Interviewer: What is the target?

Designer: A NifU-like protein from Chloroflexota, possibly just one domain of it. The binder is a nanobody.

Interviewer: The target sequence is MGDLYREQMLEHYHEPQNYGVLADAEVDVHLDNPTCGDTIHLTAQLDTEGRIAKVMFEGHGCVISMASASMLTEAVLGKTPQEVAALELHDIEDMMGGLRLSMGRVKCALLSVNALKKGLKERGRL

The starting nanobody is DVQLVESGGGSVQAGGSLRLSCAASGKTASLQWMGWFRQAPGKEREGVAAGRVRSGRTYYADSVKGRFTVSLDNAENTVYLQMNSLKPEDTALYYCAATSGVGRFPDRPDKYDYWGQGTQVTVSS

Structure prediction before any mutation:
């Protein structure tokens, strides 16, 4: 059990999904975690039904923040902005295989989803 | 509002093969995992195999590794289970399941939102 989710996290860290920047994306947001220096640039496009069609990220940070970003960009495809807004810490911990995150790692794990929520809000989608 | 319809169950002799299919319809755009569970009489429902939608990642129970193959056709929203080298111990009711949840728990039935009615697989010696 532990080996399965740890392997998936390391895979996402070393070979991240959806790495890069979407040109002319509707959502285009930067966010950093000033406590640890992690950074993310997240771009996304919604389809004509208002569901997330494409999401990409670039960034720099620890294993937790980068693996979380890779997992999140995979997990939110097809979701509405309202479904994204409903994601909480517990969901992100489940997304990462059920890890219970220490207080110092919570901000790392949430960087990507907070960036996406911020960008959606800036575009009036939330 | 995802509906799952299974097909392909039946009876075979040990060593035989069967292919299960499960078509998903409805609001399938946010599905994350589709897969197969089974329940033998007197046992708890257990994960058999699952595939992550779009990425191609898979999960297999140890008891079926090397004999079963899960595959997804994203264009048709259909998951398949190819079952080879069947054993009497594979006899069970097989359920298709799907989830839109973000959790990475391909083997946990409590993490799946949508379920088919089940299709019986019987392997005789």
């Amino acid at each position: 059990m532990g080996d399965l989710y740890r392997e998936q996290m390391l895979e996402h860290y070393h070979e991240p999904q959806n790495y890069g920047v979407l040109a002319d994306a509707e959502v285009d947001v930067h966010l950093d975690n000033p406590t640890c220096g992690d950074t993310i640039h997240l771009t996304a496009q919604l389809d004509t039904e208002g569901r997330i069609a494409k999401v990409m990220f670039e960034g720099h940070g620890c294993v937790i923040s980068m693996a979380s970003a890779s997992m999140l960009t995979e997990a939110v495809l097809g979701k509405t902005p309202q479904e994204v807004a409903a994601l909480e810490l517990h969901d992100i911990e489940d997304m990462m295989g059920g890890l219970r995150l220490s207080m110092g790692r919570v901000k790392c794990a949430l960087l990507s989803v907070n960036a996406l929520k911020k960008g959606l809000k800036e575009r009036g989608r939330l | 509002d995802v509906q799952l319809v299974e097909s392909g169950g039946g009876s075979v002799q040990a060593g035989g093969s069967l292919r299960l299919s499960c078509a998903a319809s409805g609001k399938t755009a946010s599905l994350q995992w589709m897969g197969w569970f089974r329940q033998a009489p007197g046992k708890e429902r257990e994960g058999v195999a699952a595939g992550r939608v779009r990425s191609g990642r898979t999960y297999y129970a140890d008891s079926v590794k090397g004999r079963f193959t899960v595959s997804l056709d994203n264009a048709e929203n259909t998951v398949y289970l190819q079952m080879n080298s069947l054993k009497p111990e594979d006899t069970a009711l097989y359920y298709c399941a799907a989830t839109s949840g973000v959790g990475r728990f391909p083997d946990r039935p409590d993490k799946y939102d949508y379920w088919g009615q089940g299709t019986q697989v019987t392997v005789s010696s």

Where does it sit?

Designer: Against target helices carrying E74, A75, D91, D94 and M95, and loops carrying L77, K79 and L87. Numbering runs sequentially along each chain. Swaps are always in the binder, and the partners they touch are the target's. Every structure and binding verdict here is computed, not measured.

Interviewer: What about R to A at position 57, in CDR2, with R to Y at position 104, in CDR3?

Designer: R57 forms salt bridges with E11 and E74, while R104 reaches H12, M71, E74, D94 and M95. The mutant ranks better and becomes the current lead. A57 has no lasting contact; Y104 hydrogen-bonds to Q8 and keeps the backbone bond to D94. Those salt bridges seem dispensable, though neither swap earns individual credit.

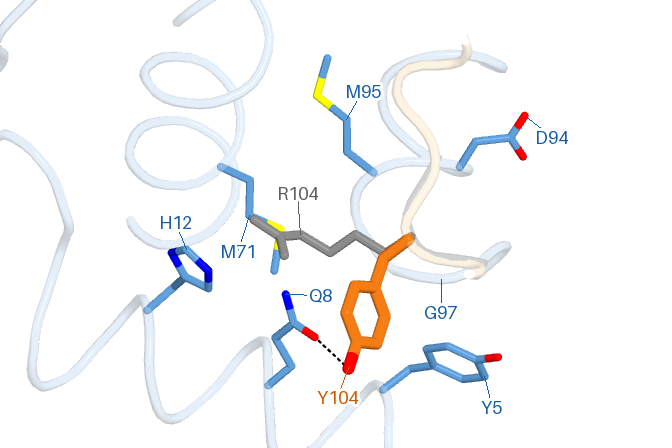
R to Y at position 104 near target Q8 and D94, with the old side chain gray, the new orange and target residues blue. Only one of the repeated predictions is pictured each time, with dashes for its possible hydrogen bonds; the text goes by what most predictions agree on, which may be fewer bonds.

Interviewer: And V to P at position 102?

Designer: V102, in CDR3, nestles among A75, L87, D91 and M95. The predicted effect is strongly negative, and no reliable placement emerges. Proline probably constrains the loop and fills this largely hydrophobic patch poorly.

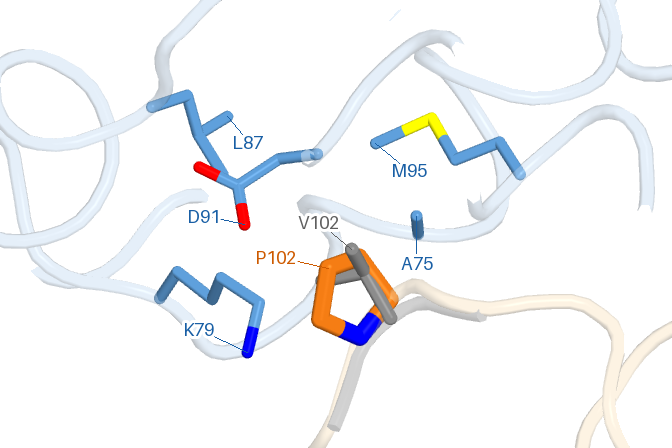
V to P at position 102, near target A75, L87 and M95.

Interviewer: S to V at position 55, with Y to F at position 104?

Designer: S55, in CDR2, touches E74, and Y104 bonds to Q8 and D94. The ranking is essentially unchanged, so the current lead stays. V55 still touches E74, and F104 meets L4 and Q8. Binder Y59 now hydrogen-bonds to Q8, perhaps compensating for the missing hydroxyl.

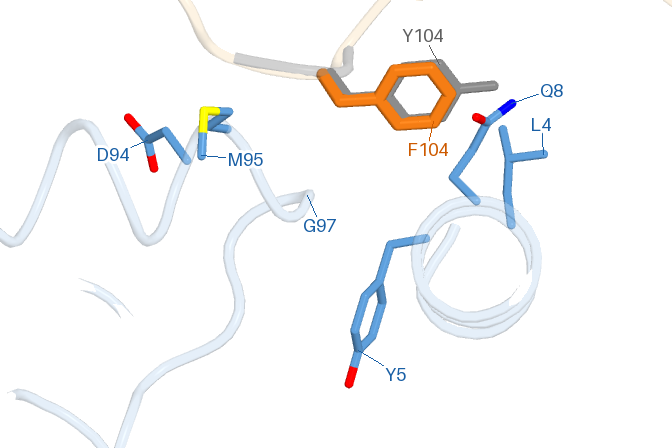
Y to F at position 104, near target L4, Q8 and D94.

Interviewer: V to K at position 102, plus G to K at position 103?

Designer: V102 occupies the hydrophobic patch, and G103 only grazes D94 and M95. This mutant underperforms badly in silico, with no dependable pose. Despite nearby acidic residues, burying lysine or crowding the glycine's space may be costly.

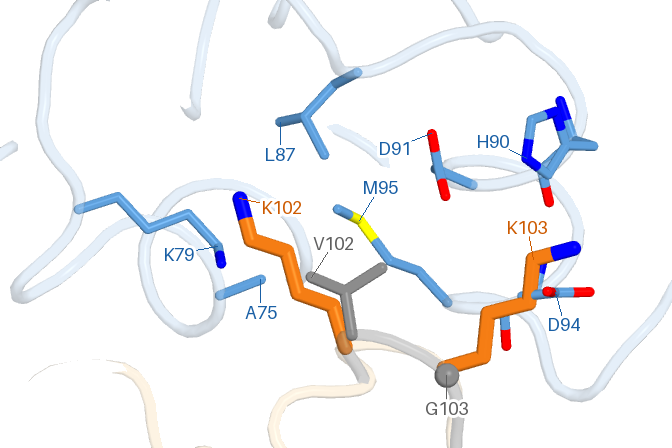
V to K at position 102 and G to K at position 103, laid onto the earlier pose near target L87, D91 and M95.

Interviewer: A to D at position 29, with R to Q at position 54?

Designer: A29, in CDR1, rests against R51, and R54, in CDR2, against L77. The mutant ranks far worse. Aspartate might seem suited to R51, but the pose is too uncertain to show which swap hurts.

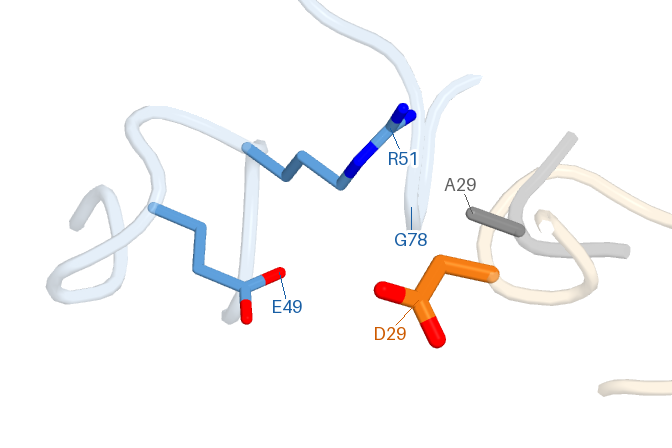
A to D at position 29, near target E49 and R51.

Interviewer: Q to N at position 32, with V to I at position 102?

Designer: Q32, in CDR1, hydrogen-bonds to the backbone of A75, which V102 also touches. The modelled interaction gets much stronger, making this the current lead. N32 keeps that bond, I102 keeps valine's partners, and binder S30 gains a backbone bond to K79. Isoleucine may fill the patch more fully while the shorter amide lets CDR1 settle, but their contributions can't be separated.

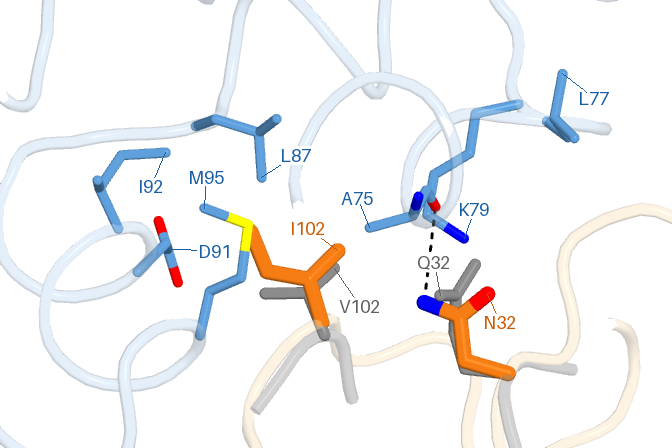
Q to N at position 32 and V to I at position 102, near target A75, L87 and M95.

Interviewer: S to N at position 30, with R to T at position 52?

Designer: S30 holds K79, and R52, in CDR2, forms a salt bridge with E74. The predicted effect is negative. N30 adds a hydrogen bond to E83, but T52 loses steady contact, possibly being too short to reach E74.

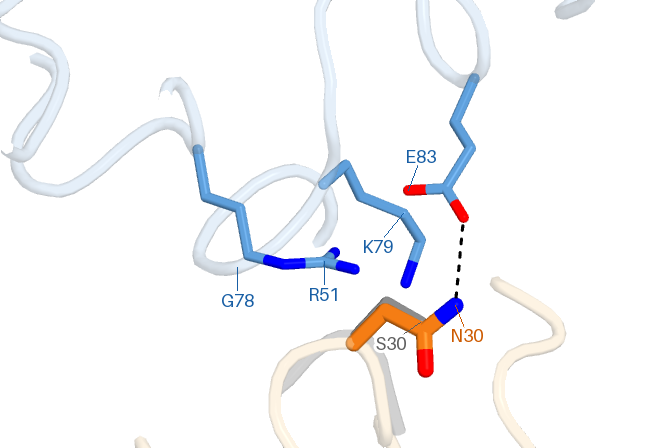
S to N at position 30, near target K79 and E83.

Interviewer: R to Q at position 52, with S to T at position 100?

Designer: R52 pairs with E74, and the backbone of S100, in CDR3, bonds to K79. The mutant ranks level with the current lead, which stays. Q52 still touches E74, and T100 keeps the backbone bond. Reach may matter more than charge at 52.

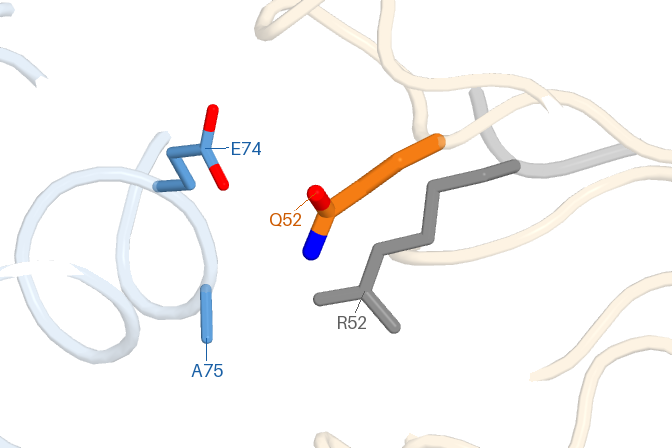
R to Q at position 52, near target E74 and A75.

Interviewer: R to K at position 52, with G to Y at position 103?

Designer: R52 has that salt bridge, and G103 skims D94 and M95. This one is predicted to bind far worse. K52 preserves the bridge, while Y103 bonds to D91 and presses against D94. Despite those additions, I suspect losing glycine strains the loop.

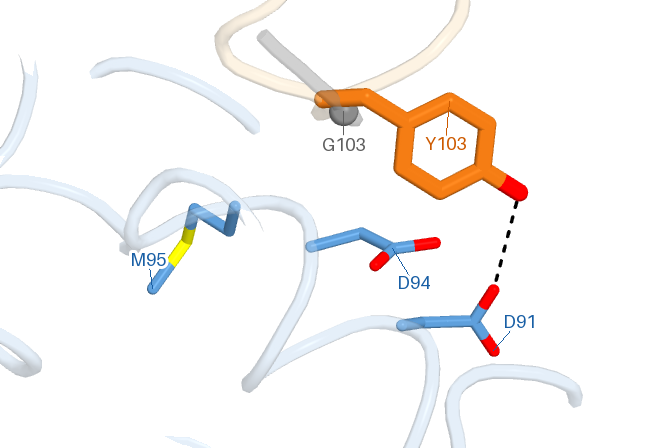
G to Y at position 103, near target D91, D94 and M95.

Interviewer: R to L at position 54, with Y to L at position 104?

Designer: R54 lies against L77, and Y104 shares a backbone bond with D94. The mutant underperforms in silico. Both contacts survive, and L104 also touches Q8 and G97, so the contacts don't explain the drop.

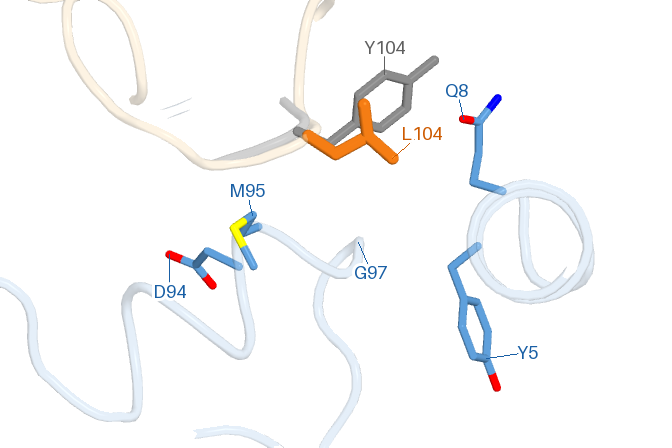
Y to L at position 104, near target Q8, D94 and G97.

Interviewer: R to Y at position 54, with I to Y at position 102?

Designer: R54 meets L77, and I102 fills the hydrophobic patch. The modelled interaction weakens. Y54 touches L77 and G78, while Y102 trades A75 and D91 for K79. The ring may be too bulky there, since N32 also loses its bond to A75.

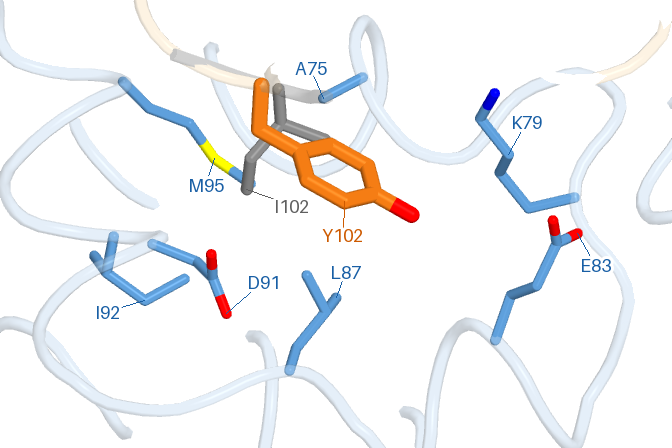
I to Y at position 102, near target A75, K79, L87 and M95.

Interviewer: S to A at position 30, with S to Y at position 100?

Designer: Both serines bond to K79 through their backbones. The predicted effect is neutral, leaving the current lead in place. Both bonds persist, which probably explains the tolerance for such different side chains.

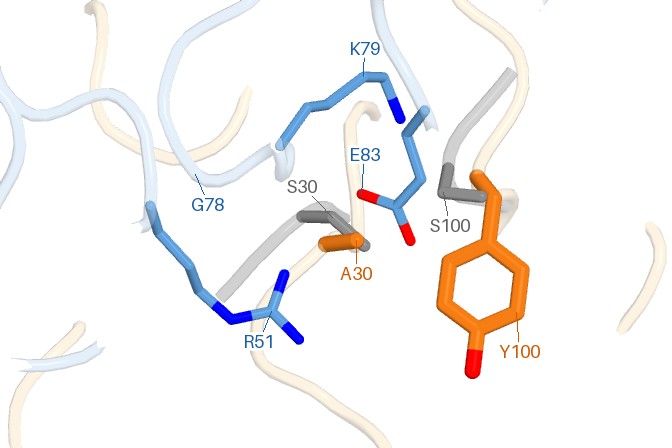
S to A at position 30 and S to Y at position 100, near target K79 and E83.

Interviewer: I to P at position 102?

Designer: I102 contacts A75, L87, D91 and M95. The mutant ranks far worse. Proline loses A75 and M95, and N32 lets go of A75, suggesting that an underfilled patch unsettles CDR1 too.

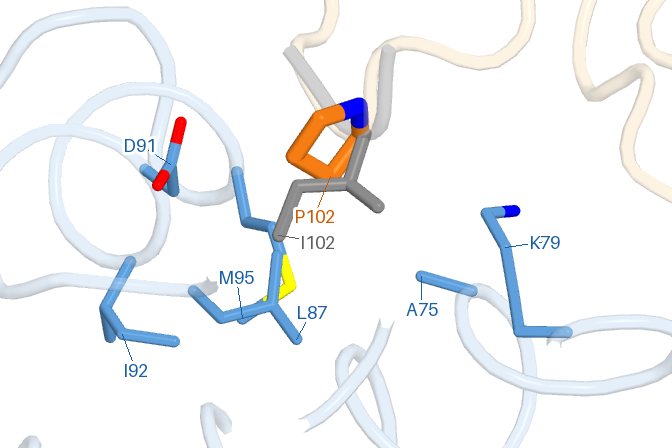
I to P at position 102, near target A75, L87 and M95.

Interviewer: R to I at position 54?

Designer: R54 leans on L77. Predicted binding is worse, although isoleucine also touches L77. Hydrophobic contact alone seems insufficient; arginine's length or polar tip may matter.

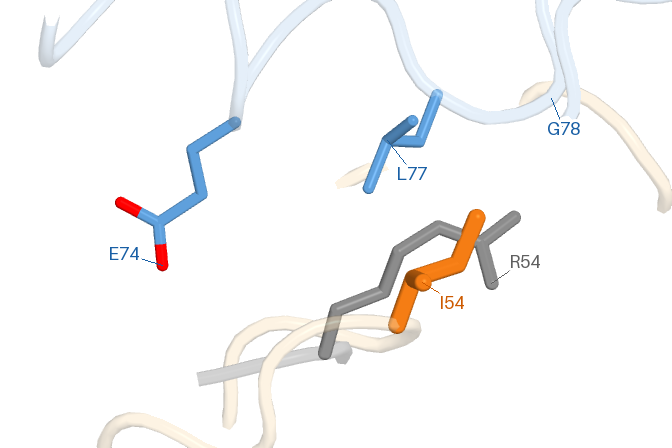
R to I at position 54, near target L77 and G78.

Interviewer: F to L at position 105?

Designer: F105, in CDR3, lies against D94 and G98. The mutant outperforms in silico and becomes the current lead. L105 contacts D94 and G97, perhaps fitting this glycine-rich loop more easily than a rigid ring.

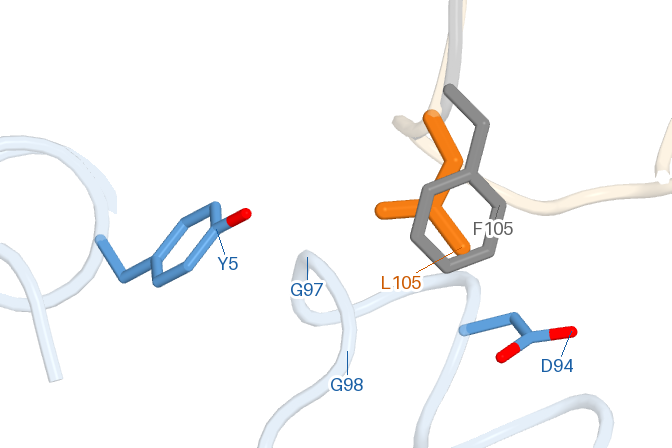
F to L at position 105, near target D94, G97 and G98.

Interviewer: R to G at position 54, with L to V at position 105?

Designer: In the current lead, R54 touches L77 and hydrogen-bonds to its backbone, while L105 meets D94 and G97. The modelled interaction gets much weaker. Neither replacement holds a contact, probably because both are too short.

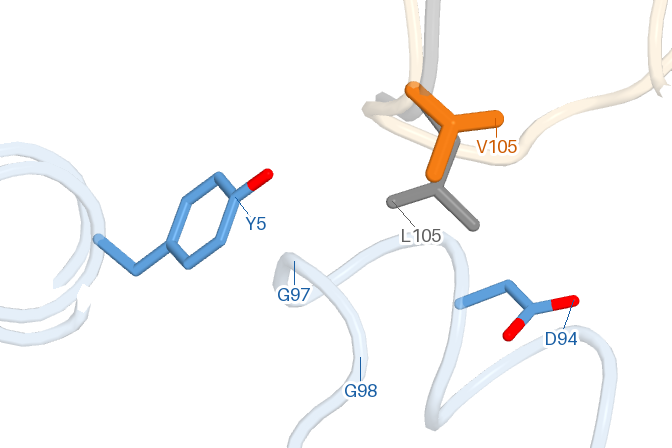
L to V at position 105, near target D94 and G97.

Interviewer: Y to F at position 104, by itself?

Designer: Y104 has its backbone bond to D94. The predicted effect is strongly negative. F104 keeps that bond and touches Y5 and Q8, but binder L105 loses D94 and G97. The ring may shift the loop. This swap was tolerated earlier, alongside V55 and F105, so context seems to matter.

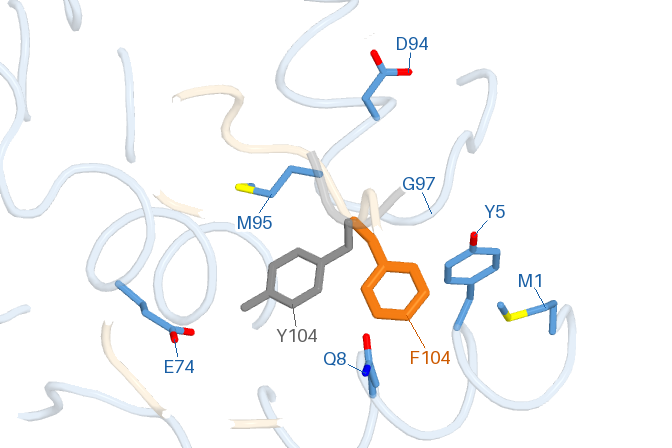
Y to F at position 104, near target Y5, Q8 and D94.

Interviewer: A to S at position 29, with L to F at position 105?

Designer: A29 touches R51, and L105 touches D94 and G97. The mutant ranks far worse. Those contacts remain and F105 adds G98, but binder K111 loses its salt bridge with D94. That fits the earlier preference for leucine, though serine may share the blame.

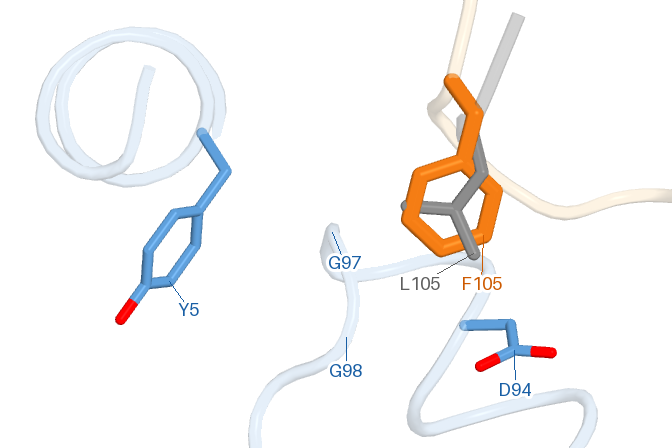
L to F at position 105, near target D94, G97 and G98.

Interviewer: Which design comes out on top?

Designer: The one carrying N32, A57, I102, Y104 and L105. It ranks far better than the start, with a confidently predicted interface.

Its sequence is DVQLVESGGGSVQAGGSLRLSCAASGKTASLNWMGWFRQAPGKEREGVAAGRVRSGATYYADSVKGRFTVSLDNAENTVYLQMNSLKPEDTALYYCAATSGIGYLPDRPDKYDYWGQGTQVTVSS

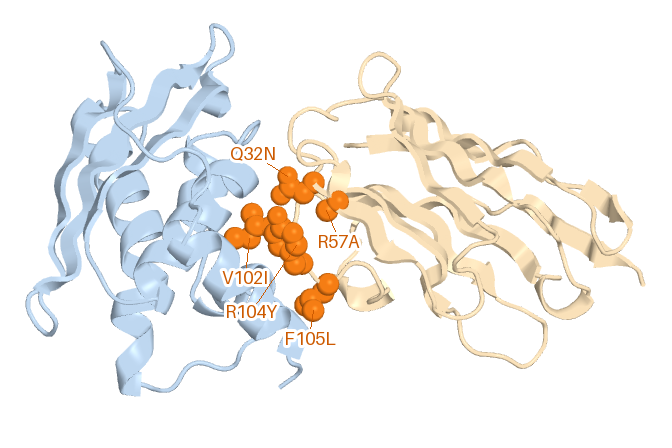
The whole final complex, with the target pale blue, the binder pale orange and side chains differing from the start as orange spheres.

Interviewer: So what does this target want?

Designer: The predictions favor a branched hydrophobic residue at binder position 102, with isoleucine against target A75, L87 and M95 in the best design. They favor tyrosine at 104 and leucine at 105 beside target D94, which also pairs with binder K111. Arginine at 54 holds target L77, a long polar residue at 52 reaches target E74, and N32 bonds to target A75 and K79. Positions 30 and 100 grip K79 through their backbones and tolerate some variety.

They disfavor proline at 102, isoleucine at 54 and, in this final setting, phenylalanine at 104. Paired swaps also caution against lysine or tyrosine at 102, shortening 54 or 105, and replacing A29 or G103. Extra contacts alone don't ensure better predicted binding.